Target, UDP N-acetylglucosamine O-acyltransferase C-terminal domain-containing protein: MNLAGHITIDDYAILGGLTAVHQFVQIGRHVMVGGGSLVMKDVPHYVKAARNPLSYEGVNSIGLRRRGFTQEQINNIHEIYRYLFIKNSNISQGLKMVQAELPDTAEKDEIVQFIMASQRGIMKGYHSTIS

Starting minibinder: SMGRMLTLAQVFEILERLFEGLGDIISPRLEFEILWALNKALEKNGQVISAREVLEILDRVGEEYGLSPEDRERIRRAARRIIEEVLSQ

Computed backbone of the complex, before any changes:
Amino acid sequence: MNLAGHITIDDYAILGGLTAVHQFVQIGRHVMVGGGSLVMKDVPHYVKAARNPLSYEGVNSIGLRRRGFTQEQINNIHEIYRYLFIKNSNISQGLKMVQAELPDTAEKDEIVQFIMASQRGIMKGYHSTIS
Amino acid sequence: SMGRMLTLAQVFEILERLFEGLGDIISPRLEFEILWALNKALEKNGQVISAREVLEILDRVGEEYGLSPEDRERIRRAARRIIEEVLSQ
């Protein structure tokens, strides 16, 4: 069975109904996955994810607030993902810029470590052409 | 006023009070759908949202979930009251 010890779902992650998760996928802390999703890639900490293929839909701001994160922490997380998925041409370049330009925070360290350790690769960033 | 913008902290307070007060009609599944929709709106609006938009989203999500008109009215009344209280703080 795909679920038997081959999937990691971290603290406070919430998956919408009818979500299927591929084996070996890692889902980070404080993630929300939209209902009916097919999760084929790793989902880094703190994000909302949906659509097919699974894509970045922003930061789980309300969930983070519920867990005591400050507005400053949440803003910093937003800026990290802007660098990773929007500002830079790919995640590898985004990681370099995040480490070079953004404040050192526990959240940054966790996100960077998650992405560097990913075996299946990270879900797609926010972006697509609407047809 | 319903045109007033709410901060993320205010949205969180409104939701916690609403979910606590209406647990008889707001199941965990409906909670998820409400949270999803509001997180999406906050993302689009730069982490602020108007009181009017919160009310509109609550009603739309409740309708899509299949709540009765009576239950939708209970949510609208409670949410409006809570929003007014939060805005007066």

All structures and binding outcomes here are computed predictions, with no measurements behind them.

## Variant 1: F12→V

After F12→V, the binder shows a predicted gain in affinity over the starting design. Phenylalanine at this helix 1 position lies against target R65 and R66; valine keeps those contacts and adds target I62. The smaller side chain probably lets the helices fit more closely. This variant becomes the incumbent.

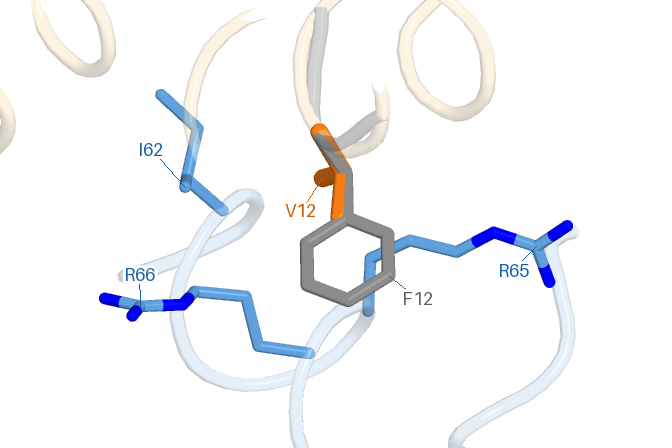
F12→V beside target I62, R65 and R66, with the old side chain gray, the new one orange and target residues blue. The close-ups each come from a single predicted structure, whose polar contacts are dashed; a bond that most other predictions lack is treated as absent in the text.

## Variant 2: V12→E

Variant V12→E, modelled against the target, shows essentially no change in affinity. Glutamate stays against target R65 and R66 but leaves I62, and binder E16 loses its salt bridge to R66. Attraction to the arginines may offset these losses. V12 stays.

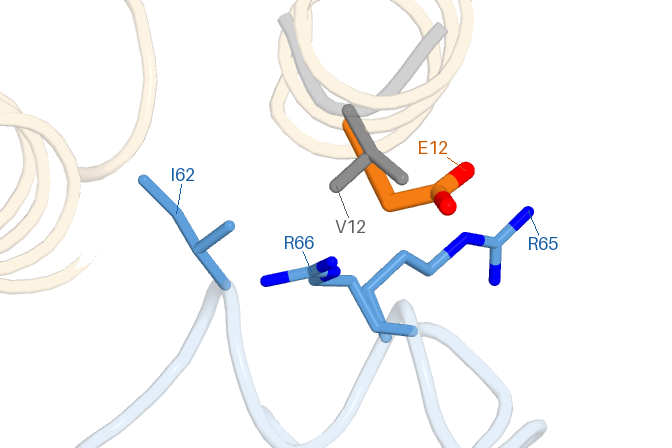
V12→E with target I62, R65 and R66.

## Variant 3: Q47→N

With Q47→N, predicted binding stays about level. The loop glutamine hydrogen-bonds to target S61, N75 and H78, which the shorter asparagine only grazes. These bonds apparently add little, and the incumbent stands.

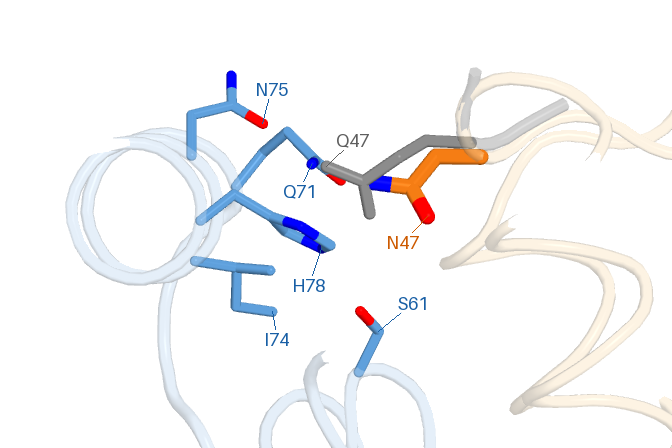
Q47→N with target S61, N75 and H78.

## Variant 4: L35→D

The L35→D variant is predicted to gain a great deal of affinity. On binder helix 2, leucine hardly reaches target M32, I62 and R66, whereas aspartate forms a salt bridge with R66. Binder F19 also settles against that arginine. Turning an underused hydrophobic residue into a charge partner likely explains the gain, and the swap is carried forward.

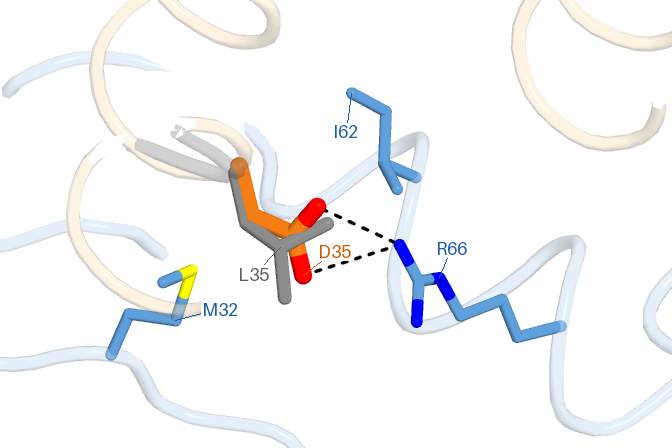
L35→D with target M32, I62 and R66.

## Variant 5: L15→Q

After L15→Q, the binder shows a computed loss in affinity relative to the incumbent. Glutamine preserves this helix 1 contact with target I62 and adds a hydrogen bond to R66, while binder F19 leaves R66. The new bond may not repay the cost of partly burying a polar amide. L15 is retained.

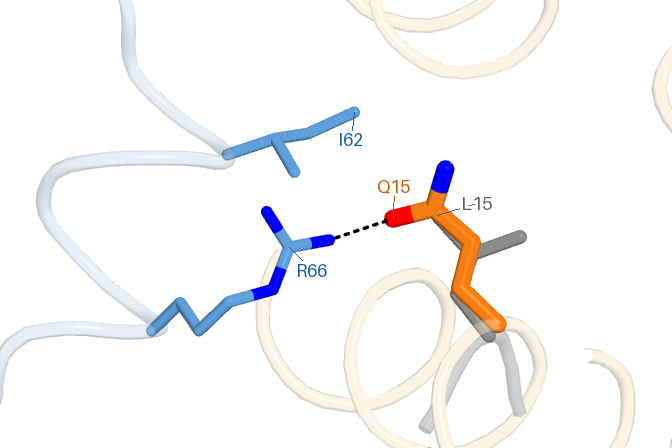
L15→Q with target I62 and R66.

## Variant 6: N39→Y

Variant N39→Y shows a large loss in modelled affinity and is dropped. From helix 2, asparagine nestles against target K48, N60 and I62, hydrogen-bonding to N60 and to the backbone of S61 and I62. Tyrosine cannot be placed reliably; its ring is probably too large for this close polar fit.

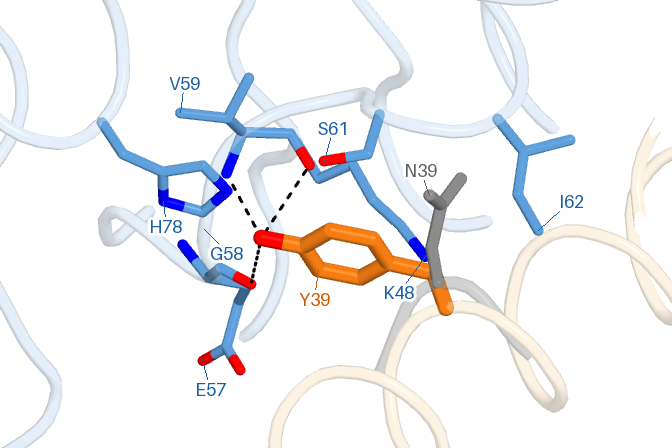
N39→Y with target K48, S61, I62 and nearby residues.

## Variant 7: L8→S + L38→F

With L8→S + L38→F, predicted binding falls sharply. On helix 1, L8 rests against target S61, I62, R65 and I74; serine exchanges that packing for hydrogen bonds to R65 and Q71. On helix 2, F38 engages target I62 more than leucine does, but binder L15 loses its contact there. Lost hydrophobic packing is a plausible cause, though neither swap is isolated. Both are discarded.

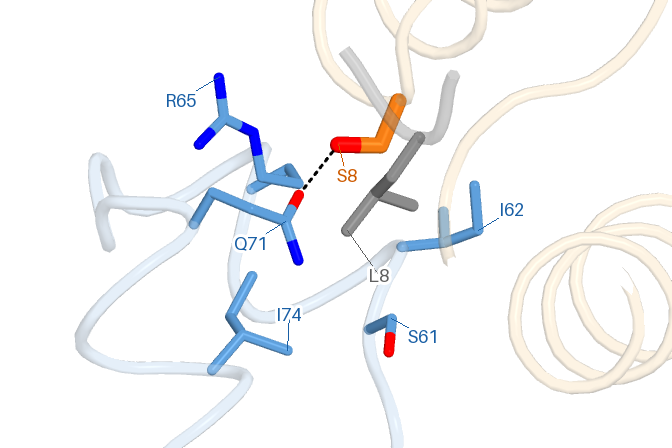
L8→S with target S61, I62, R65, Q71 and I74.

## Variant 8: V12→I + L38→F

The V12→I + L38→F variant is expected to lose much of its affinity. Isoleucine keeps target I62 and R66 but loses R65, and F38, like leucine, only brushes I62. Binder L15 and F19 also disengage. Added bulk may disturb the fit around I62, but either swap could be responsible. The incumbent stands.

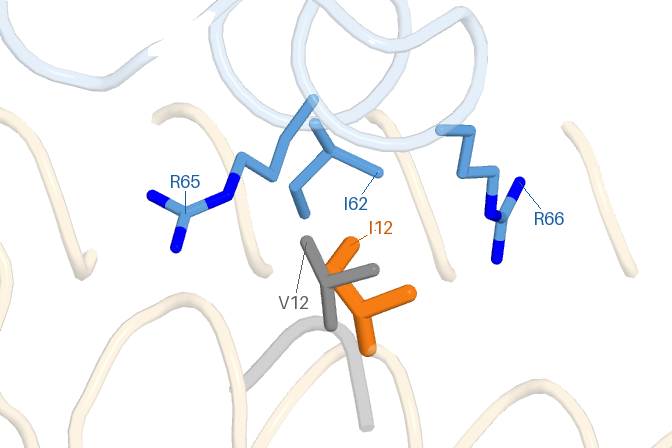
V12→I with target I62, R65 and R66.

## Variant 9: L8→F + K40→D

After L8→F + K40→D, the binder shows a large predicted loss in affinity. F8 keeps leucine's contacts and adds target Q71, while position 40 on helix 2 remains at the fringe of target K48. Binder E31 gains a salt bridge to target R66, and binder Q47 loses its hydrogen bond to target H78. These contacts do not explain so large a loss. Neither swap is kept.

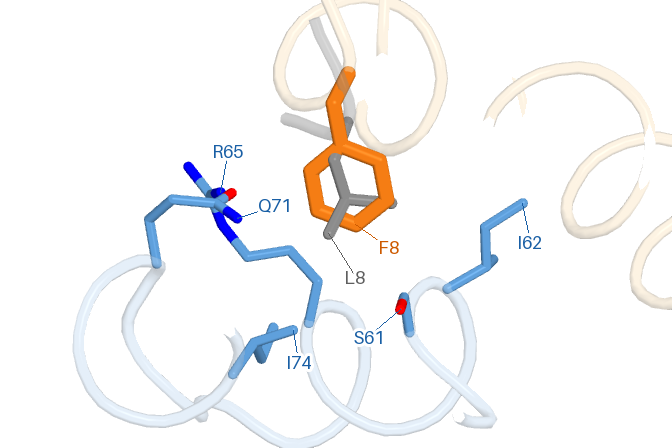
L8→F with target S61, I62, R65, Q71 and I74.

## Variant 10: L8→P

Variant L8→P, modelled against the target, shows a steep loss in affinity. Leucine's packing against target S61, I62, R65 and I74 gives way to an uncertain placement. Proline lacks both leucine's reach and a backbone amide hydrogen, so it may also distort helix 1. L8 stays.

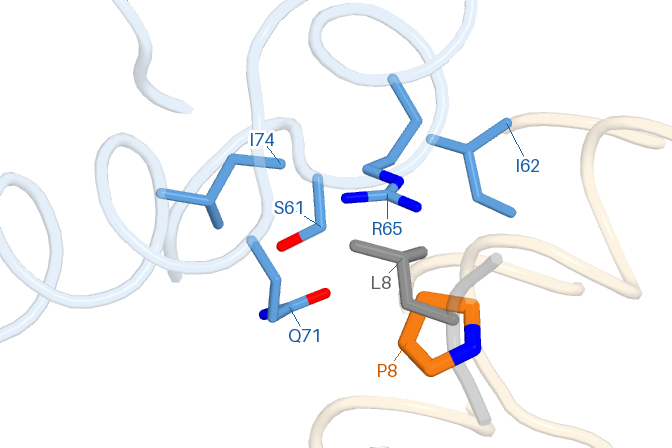
L8→P with target S61, I62, R65, Q71 and I74.

## Variant 11: L38→M + Q47→M

With L38→M + Q47→M, predicted binding goes up. M38 presses against target I62, which leucine only skims, while M47 gives up glutamine's hydrogen bond and close contact with target H78. Binder E43 gains a hydrogen bond to the backbone of target V59, and binder W36 picks up target A49, although binder L15 and F19 lose their packing. Flexible methionine may suit the space beside I62, but the credit cannot be assigned to either swap. Both enter the incumbent.

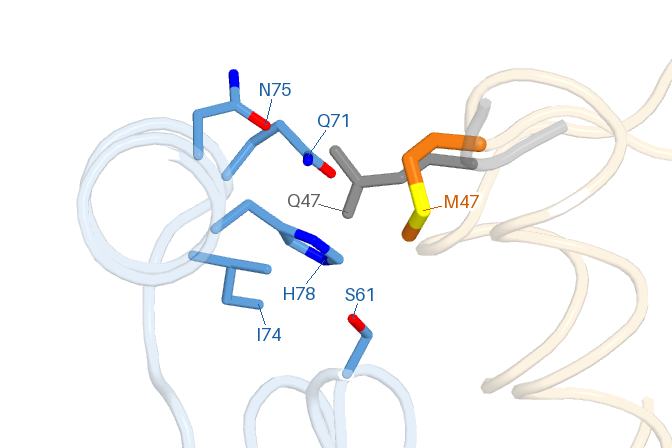
Q47→M with target S61, N75 and H78.

## Variant 12: S88→A

The S88→A variant is predicted to keep roughly the incumbent's affinity. Neither side chain at this helix 4 position makes lasting contact with the target, which probably accounts for the result. The swap is not adopted.

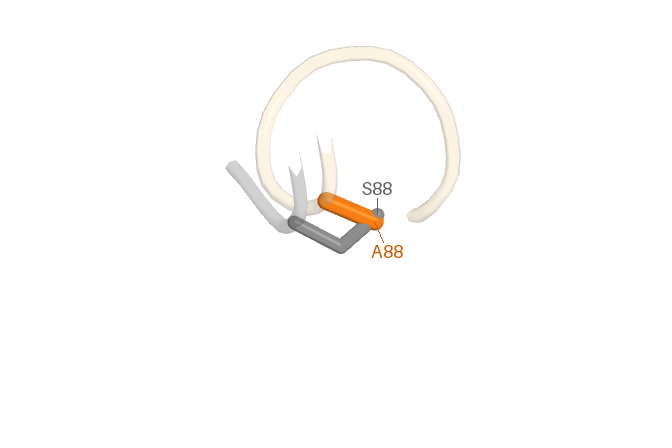
S88→A, with no target residue close enough to draw.

## Variant 13: L8→D + W36→F

After L8→D + W36→F, the binder shows a large computed loss in affinity. D8 abandons leucine's packing and merely grazes target Q71. On helix 2, F36 keeps target M32, G34, K48 and A50 but lacks tryptophan's reach to V33, A49 and E57. Binder E43 loses its backbone hydrogen bond, and binder K40 approaches the similarly charged target R51. Reduced packing at either position could contribute, and the incumbent stands.

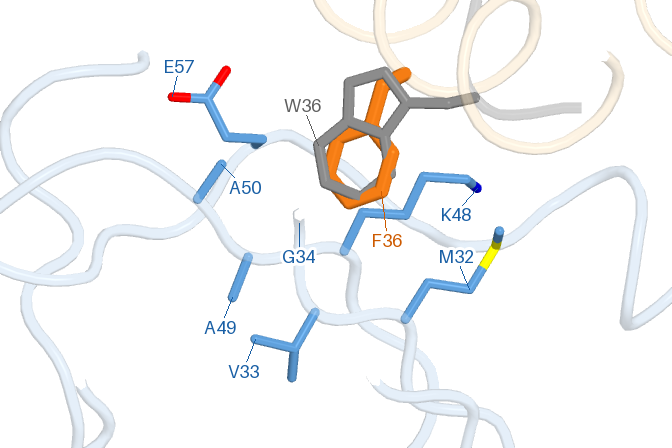
W36→F with target M32, V33, G34, K48, A49, A50 and E57.

## Variant 14: V12→F

Variant V12→F shows a large loss in predicted affinity. Restoring phenylalanine keeps target R65 and R66 but forfeits I62, and binder L8 slips off R65. Added contacts from binder L15 and M47 apparently do not compensate. As in the first variant, the ring seems too bulky here, and V12 stays.

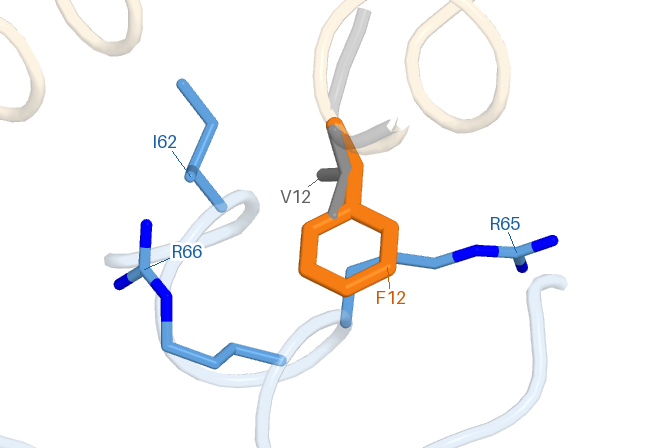
V12→F with target I62, R65 and R66.

## Variant 15: E16→V

With E16→V, computed binding drops steeply. The helix 1 glutamate lies against target R66 and forms a salt bridge with it, whereas the short, neutral valine makes no persistent contact. Losing that charge pair is the likely cause. E16 is retained.

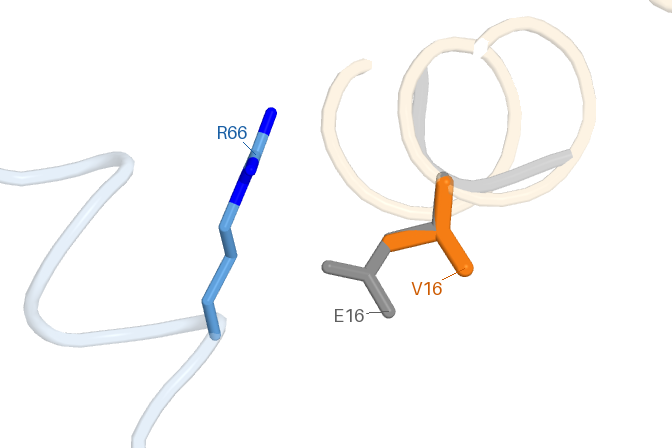
E16→V with target R66.

## Variant 16: E63→S

The E63→S variant is expected to bind about as well as the incumbent. Neither residue at this helix 3 position engages the target steadily. Binder W36 loses target A49, apparently at little cost. The swap is set aside.

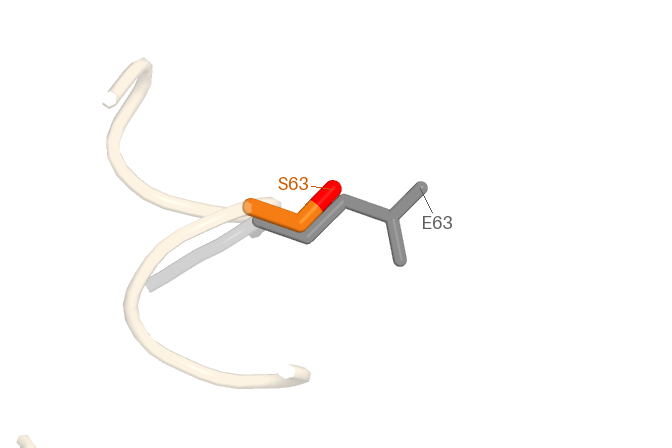
E63→S, with no target residue near enough to show.

## Variant 17: L15→F

After L15→F, the binder shows a predicted loss in affinity. Leucine now only brushes target I62, and phenylalanine makes similarly faint contact with I62 and R66. Binder F19 moves against R66, while binder E16 loses its packing and salt bridge there. The ring may therefore act indirectly, by upsetting that charge pair. L15 stays.

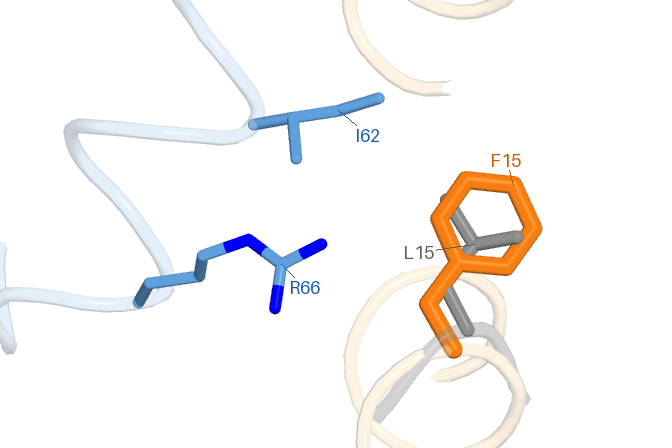
L15→F with target I62 and R66.

## Variant 18: F32→T

Variant F32→T, modelled against the target, shows a large loss in affinity. The helix 2 phenylalanine covers target I14, G16 and M32, while threonine scarcely reaches I14 and M32. A small polar side chain probably leaves this nonpolar patch exposed. F32 is kept.

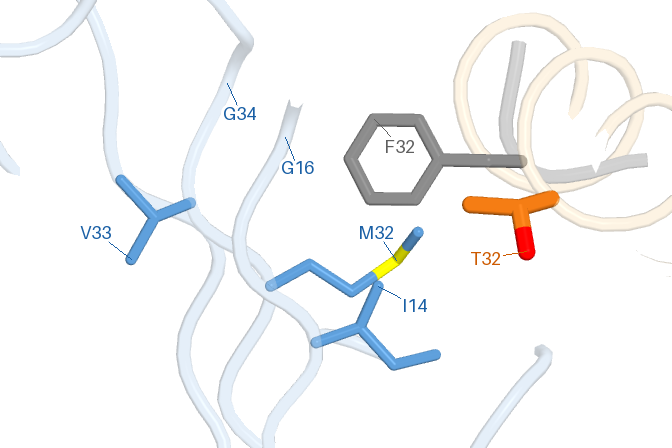
F32→T with target I14, G16 and M32.

## Final design

The best design carries F12→V + L35→D + L38→M + Q47→M. It is predicted to bind far better than the starting design, with a confidently modelled interface.

Final sequence: SMGRMLTLAQVVEILERLFEGLGDIISPRLEFEIDWAMNKALEKNGMVISAREVLEILDRVGEEYGLSPEDRERIRRAARRIIEEVLSQ

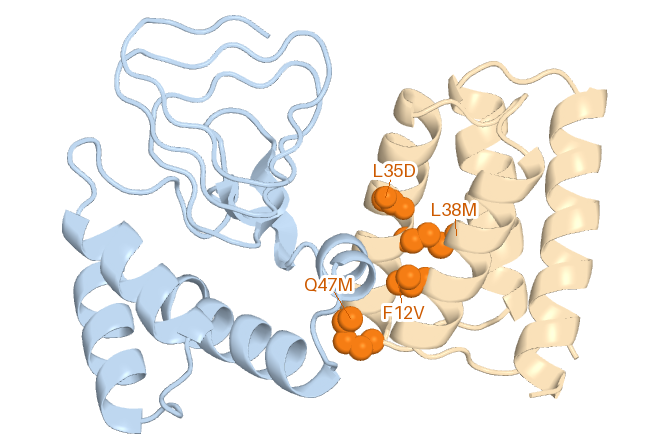
The final complex, with the target pale blue, the binder pale orange and side chains that differ from the start as orange spheres.

The predictions favor a binder that surrounds target I62 with moderately sized nonpolar side chains, here L8, V12, M38 and L42, and offers target R66 acidic partners at binder positions 16 and 35. Support for M38 comes only in combination with M47, and position 12 also tolerates glutamate. Aromatic residues suit the neighboring surface: binder F32 over target I14, G16 and M32, and probably binder W36 across target M32–G34 and K48–A50. Position 39 favors a compact asparagine that can hydrogen-bond to the target backbone.

The predictions disfavor aromatic rings at binder positions 12, 15 and 39, proline at 8, glutamine at 15, and removal of the acid at 16 or the ring at 32. Other replacements for L8, and phenylalanine at 38, fare poorly but appear only in paired swaps. Extra hydrogen bonds are no assurance of better predicted binding, particularly when they come at the expense of a leucine near target I62.